Student: What sort of surface does this minibinder cover on its target, the delta subunit of DNA polymerase III from Bacillales?

Tutor: A patch of helices and loops, where exposed hydrophobic side chains lie among charged and polar ones. The structures and changes in binding we discuss are all computed, not measured.

Student: Here is the target: MEKLTLEVAEKIVKGAQAEAQKLSVQMVISVVDEGGHLIATHRMDDAWLASIDIAQNKAWTSVALKMPTSNLEEATVPKAELFGLNTTNQGKLVVFGGGIPLERNGRVIGAIGVSGSTVPHDVQVAEAGVKAFEKNITRNGITNKEPRRVHVLALFN

And the starting binder: DELSPSAKKILINLLEQIEKDLKEGENVDQYLDVARNIARILLARRKDPNSEAAKVLRRILDAIDSGNFTAEVAAEYAEGIRGV

Predicted structure:
């Protein structure tokens, strides 16, 4: 399995940061590898201190569960079967949007996590990072078909 | 007393990640911790402790706690969750 490199992670962060700048929001943007180990985390100036930990944990959660963290919201509301999941694993599981897995050749090889604004902004910035990732693997690979994120979402339907 | 589709999907995906990582010789301890916590929460919320869902969840917990959680066991229990 091809590993997510620092060079690619830096391009992912740059793509996400550019989107955050367009939205005029200050984000922490984190990228982890397939084992959930941190590769890069960038805090834009004045991004919330709490977002440092949250962005990393969103990325970790997304790799651990092979799904966007937004997919956990429905199962973890009050009275849903996994309400309280976010209190386990020493609070590492983030159950709201902003974490998205990064896929290559049908495998999750890492994830991006973004925190610093509203959940929709966090997701939008994370999606821009995914697009930057996909441009890098498409240019270096043979395929330029649909983003692998679409396939991950279909698996999680 | 069936597991919801979303709860099944989350646990199945995690078990399949564990299976894949075990086949590749990767460390799965953090994923096993997450799986244990999911299974405990789901089990605690069963209305019938003898339901098929409760039985599969208990077997998952026993396998994790025994330290003998192999790729074959992960695949077996992912299939077991699909059936409940």
């Amino acid at each position: 399995m091809e590993k997510l490199t620092l060079e690619v992670a830096e391009k992912i962060v740059k793509g996400a940061q550019a989107e955050a700048q367009k939205l005029s929001v200050q984000m922490v943007i984190s990228v982890v590898d397939e084992g959930g180990h941190l590769i890069a985390t960038h805090r834009m100036d004045d991004a919330w201190l709490a977002s440092i930990d949250i962005a990393q944990n969103k990325a970790w959660t997304s790799v651990a569960l092979k799904m966007p963290t937004s997919n956990l919201e429905e199962a973890t509301v009050p009275k849903a079967e996994l309400f309280g999941l976010n209190t386990t694993n020493q609070g590492k599981l983030v159950v709201f949007g902003g974490g998205i897995p990064l896929e290559r050749n049908g495998r999750v090889i890492g994830a991006i996590g973004v925190s610093g604004s509203t959940v929709p902004h966090d997701v939008q910035v994370a999606e821009a990072g995914v697009k930057a990732f996909e441009k890098n693997i498409t240019r270096n690979g043979i395929t330029n078909k649909e983003p692998r994120r679409v396939h991950v979402l279909a698996l999680f339907n | 007393d069936e597991l919801s589709p979303s709860a099944k999907k989350i646990l199945i995906n995690l078990l399949e990640q564990i299976e894949k990582d075990l086949k590749e010789g990767e460390n799965v301890d953090q994923y096993l911790d997450v799986a244990r916590n999911i299974a405990r929460i789901l089990l605690a919320r069963r209305k019938d402790p003898n339901s098929e869902a409760a039985k599969v969840l208990r077997r998952i917990l026993d396998a994790i706690d025994s330290g003998n959680f192999t790729a074959e066991v992960a695949a077996e229990y992912a299939e077991g969750i699909r059936g409940v």

What does the substitution E24D do in the binder's first helix?

Tutor: Predicted binding is about the same. Glu24 forms a salt bridge with the target's Arg107, and the shorter aspartate keeps it. The starting design remains the running best.

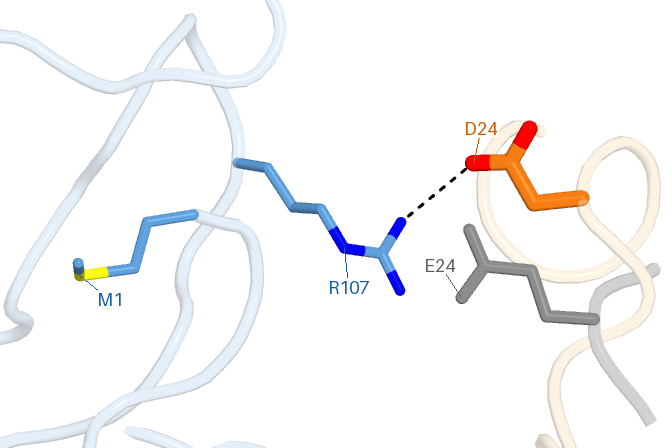
E24D near the target's Arg107, with the old side chain gray, the new one orange and target residues blue. These views use one predicted model apiece and draw its polar contacts as dashes; the text counts only contacts that most of the models share.

Student: And K20D, one turn earlier?

Tutor: This candidate is predicted to bind more tightly and becomes the running best. Lys20 puts a positive charge against the target's Arg107, whereas Asp20 pairs with the target's Lys66. Trading repulsion for attraction probably helps. The binder's Gln17 also gains contact with the target's Ala64.

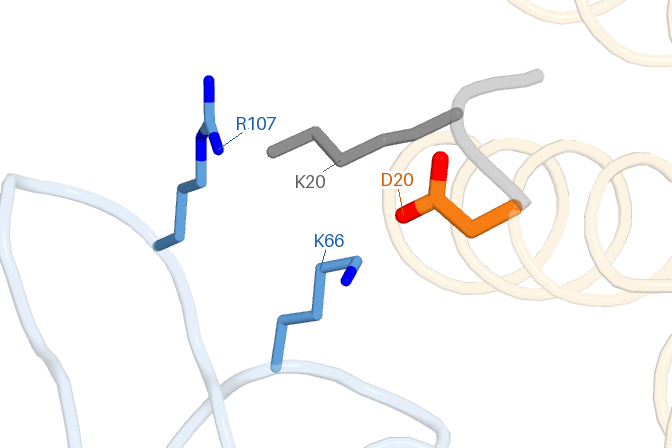
K20D with the target's Lys66 and Arg107.

Student: What about E26R, in the loop after that helix?

Tutor: It too is predicted to bind more tightly, so it carries forward. Glu26 only grazes the target's His37. Arginine lies along the target's Glu34 and Gly35 and forms a salt bridge with Glu34, which seems to outweigh sitting near the target's positive Lys3.

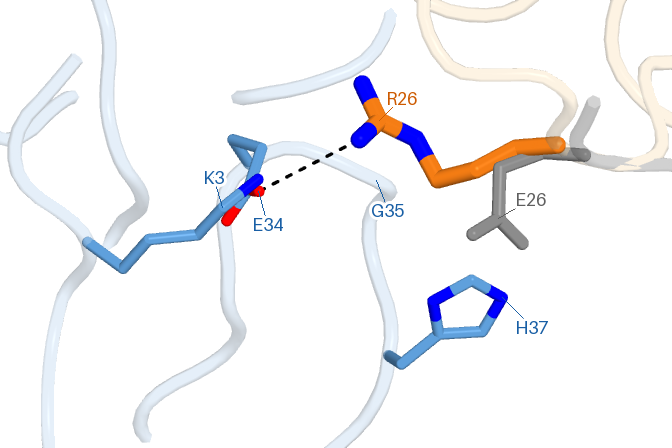
E26R with the target's Lys3, Glu34, Gly35 and His37.

Student: How does Q17N fare in the first helix?

Tutor: The candidate is predicted to bind more weakly and is dropped. Gln17 hydrogen-bonds to the target's Lys66 and to the backbone of its Glu34. Asparagine, one carbon shorter, bonds instead to the backbone of the target's Val63 and Ala64, and the binder's Arg26 loses contact with the target's Gly35. Glutamine's reach appears to matter.

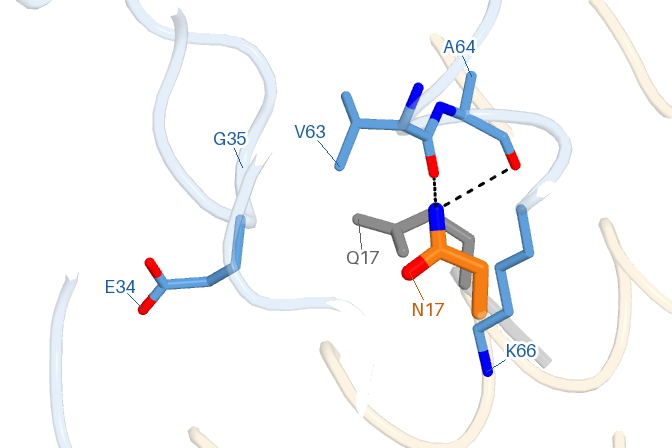
Q17N with the target's Glu34, Val63, Ala64 and Lys66.

Student: What does I41M do in the second helix?

Tutor: With it, the binder is predicted to bind more tightly, making a new running best. Ile41 rests against the target's Leu82 and Leu85; flexible methionine keeps both and reaches Gly84. The binder's Ile38 also meets the target's Leu82, and Gln17 settles against the target's Lys66, so the gain may not come from the methionine's own contacts.

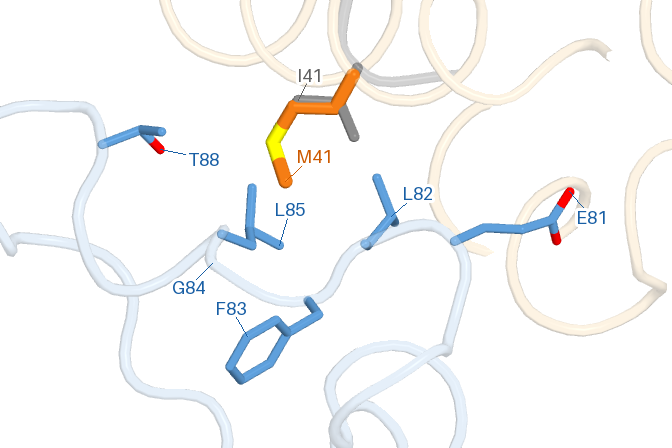
I41M with the target's Leu82, Gly84 and Leu85.

Student: Suppose S6A and Y31F come together, one in each helix.

Tutor: The pair is predicted to bind more tightly, and both stay. Ser6 hardly meets the target, while Ala6 sits against its Glu74. Phe31 gives up tyrosine's hydrogen bond to the backbone of the target's Gly35, but nestles against that residue as well as Trp60 and Ala64. A plain ring may suit this mostly nonpolar spot, though neither substitution can be credited alone.

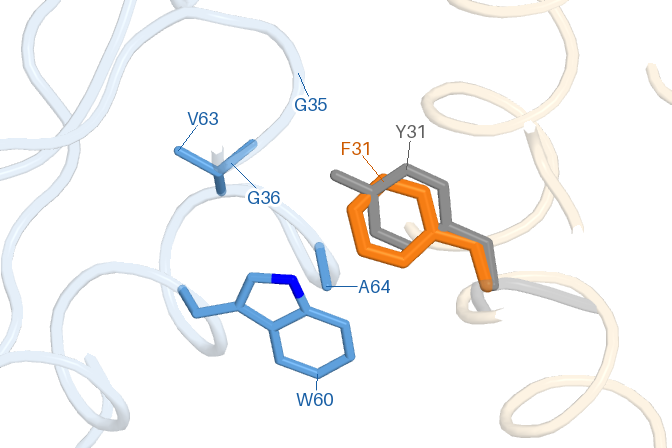
Y31F with the target's Gly35, Trp60 and Ala64.

Student: And Q30E, next door?

Tutor: The prediction barely moves, so Gln30 stays. Both side chains lean on the target's Trp60, and glutamate adds a salt bridge with its Lys92, while the binder's Lys9 loses the target's Met67. An extra charge pair need not pay, perhaps because water competes for it.

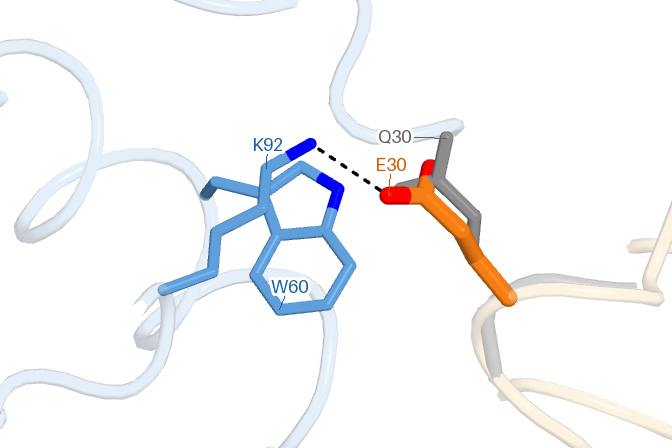
Q30E with the target's Trp60 and Lys92.

Student: What happens with D33H plus M41T in the second helix?

Tutor: That candidate is predicted to bind more weakly, and neither is kept. His33 contacts the target's Asn89, which Asp33 only brushes. Small, polar Thr41 retains the target's Leu82 but loses Gly84 and Leu85. Lost hydrophobic contact is a plausible cause, but the histidine could also contribute.

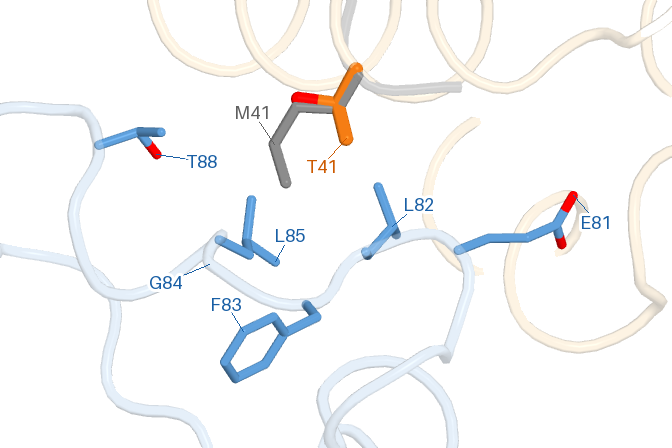
M41T with the target's Leu82, Gly84 and Leu85.

Student: How about N37E, between those positions?

Tutor: No real change is predicted, and it is set aside. Glutamate still touches the target's Thr88 but lacks asparagine's hydrogen bond to the target's Asn89. The backbone of the binder's Asp33 bonds to Asn89 instead, possibly compensating.

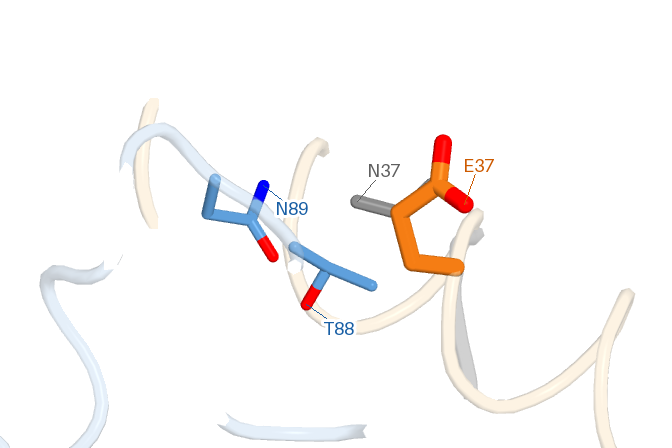
N37E with the target's Thr88 and Asn89.

Student: What does M41I do, restoring the original residue?

Tutor: Binding is expected to stay about level, so Met41 remains. Isoleucine holds the target's Leu82 and Leu85 but loses Gly84, and the binder's Ala6, Lys9 and Ile38 shed contacts too. The contacts don't explain why methionine's earlier advantage fails to show here; either hydrophobic side chain seems to serve.

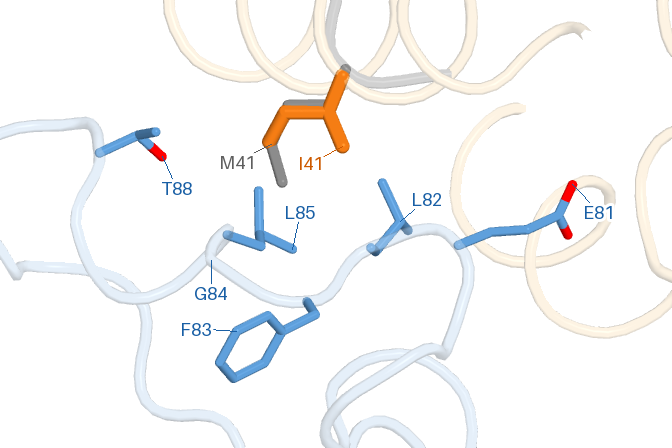
M41I with the target's Leu82, Gly84 and Leu85.

Student: And S4L, in the binder's opening loop?

Tutor: It comes out roughly even in predicted binding and is not adopted. Leucine keeps the backbone hydrogen bond to the target's Glu81 but swaps serine's side-chain bond for contact with the target's Ala75 and Glu81, apparently a fair exchange.

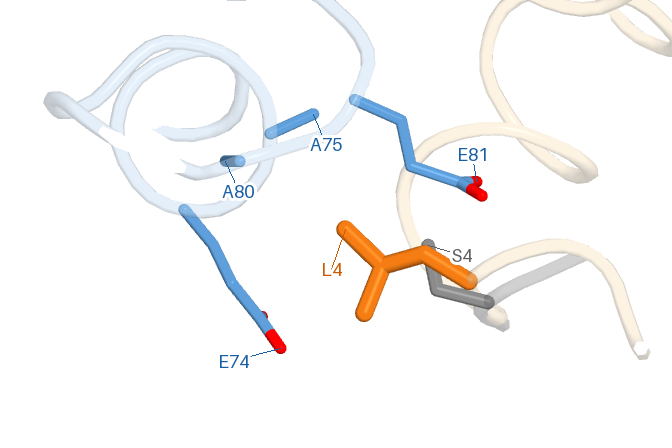
S4L with the target's Ala75 and Glu81.

Student: What about L14A with E24D, both in the first helix?

Tutor: Together they are predicted to bind more tightly and give the new running best. Leu14 presses on the target's Leu65, whereas alanine scarcely reaches it, and neither residue at position 24 now holds a steady target contact. Elsewhere, the binder's Ala7 meets the target's Glu81, Phe31 reaches its Val63, and Gln30 bonds to the backbone of its Gly35, while Lys9, Val34 and Ile38 lose contacts. Less bulk may let the helices settle differently. E24D's earlier neutrality points toward L14A, but that was in a different background.

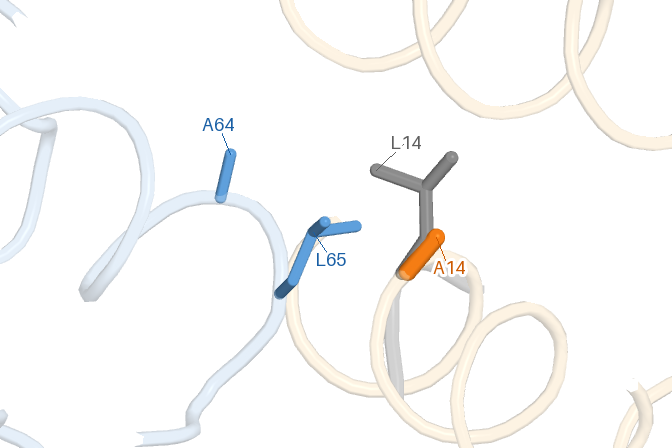
L14A with the target's Ala64 and Leu65.

Student: Now A7S with N37E, one in each helix?

Tutor: Predicted binding holds steady, and neither is retained. Ser7 hydrogen-bonds to the target's Glu81, which alanine simply touches. Glu37 loses the bond to the target's Asn89, while the backbone of the binder's Val34 gains one.

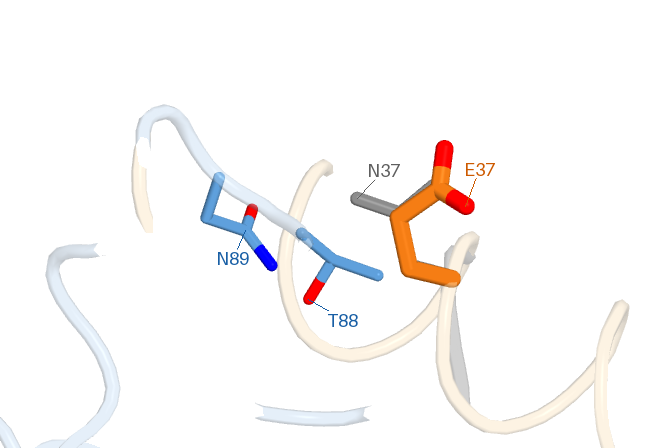
N37E beside the target's Thr88 and Asn89.

Student: And N37E alone in this background?

Tutor: Again there is little predicted difference, so Asn37 stays. Contact with the target's Thr88 persists and the binder's Val34 takes over bonding to the target's Asn89, suggesting that asparagine's bond is replaceable.

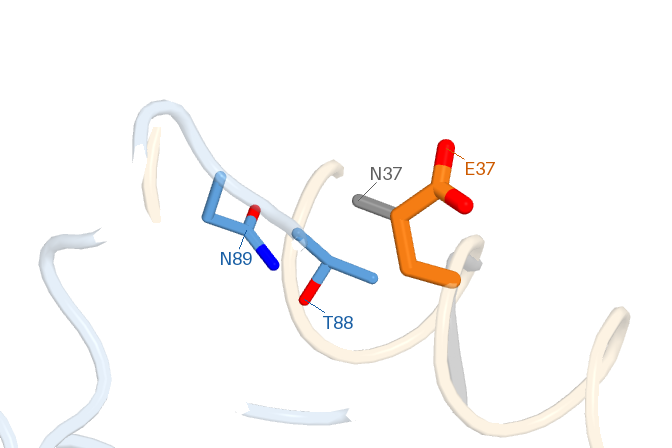
N37E with the target's Thr88 and Asn89.

Student: And A7S alone?

Tutor: The running best stands, with predicted binding much the same. Serine's hydroxyl bonds to the target's Glu81 in place of alanine's nonpolar contact, and either small residue seems acceptable.

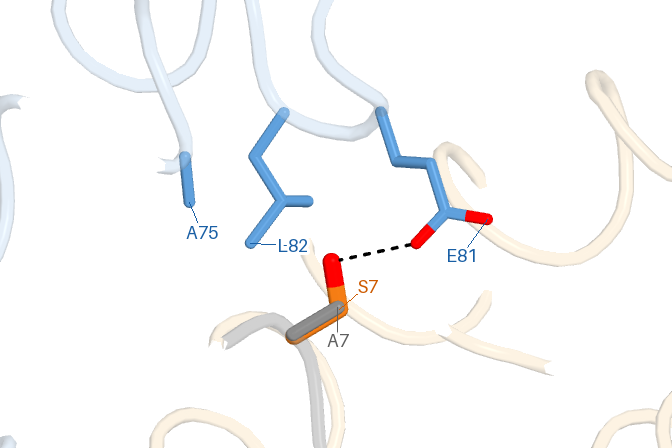
A7S with the target's Ala75, Glu81 and Leu82.

Student: What does K9E do in the first helix?

Tutor: It leaves the prediction essentially unchanged and is not kept. Glutamate lies against the target's Met67, which lysine only skims, while the binder's Ala7 loses the target's Glu81. Charge appears to matter little here.

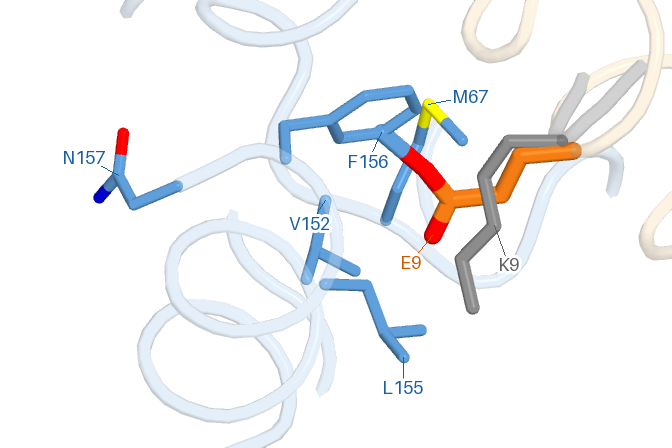
K9E with the target's Met67, Leu155 and Phe156.

Student: Which design is best overall?

Tutor: The one carrying S6A, L14A, K20D, E24D, E26R, Y31F and I41M. It is predicted to bind far more tightly than the start, and its interface is modelled with confidence.

Its sequence is: DELSPAAKKILINALEQIEDDLKDGRNVDQFLDVARNIARMLLARRKDPNSEAAKVLRRILDAIDSGNFTAEVAAEYAEGIRGV

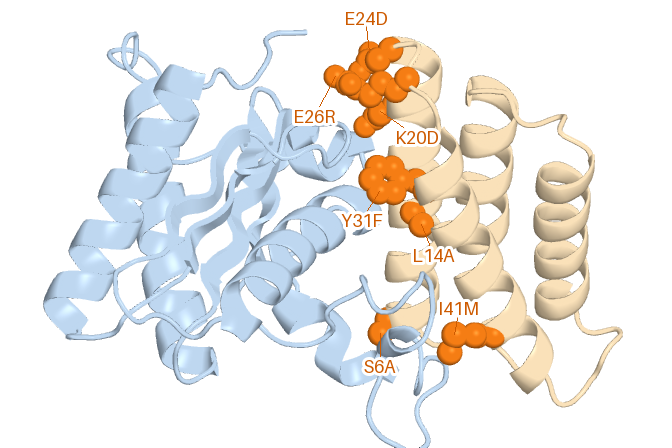
The final complex, with the target pale blue, the binder pale orange and side chains that differ from the start as orange spheres.

Student: So what does this target want from a binder?

Tutor: The predictions favor a hydrophobic center with well-matched charges around it. The binder's Ile10, Ile38, Leu42 and methionine or isoleucine at 41 cover the target's leucine-rich patch around Leu82, while Phe31 and Val34 cover its Trp60. Of these, only positions 31 and 41 are varied; the rest are inferred from contacts.

Around that center, they favor an acid at binder position 20 for the target's Lys66, arginine at 26 for its Glu34, and glutamine at 17 to span the two. The binder's Ser4, Arg45 and Arg46 hold the target's Glu81. Alanines at binder positions 6 and 14 belong to favorable pairs, while 4, 7, 9, 24, 30 and 37 tolerate the alternatives tried.

They argue against lysine at binder position 20, a shorter amide at 17 and, less certainly, a small polar residue at 41.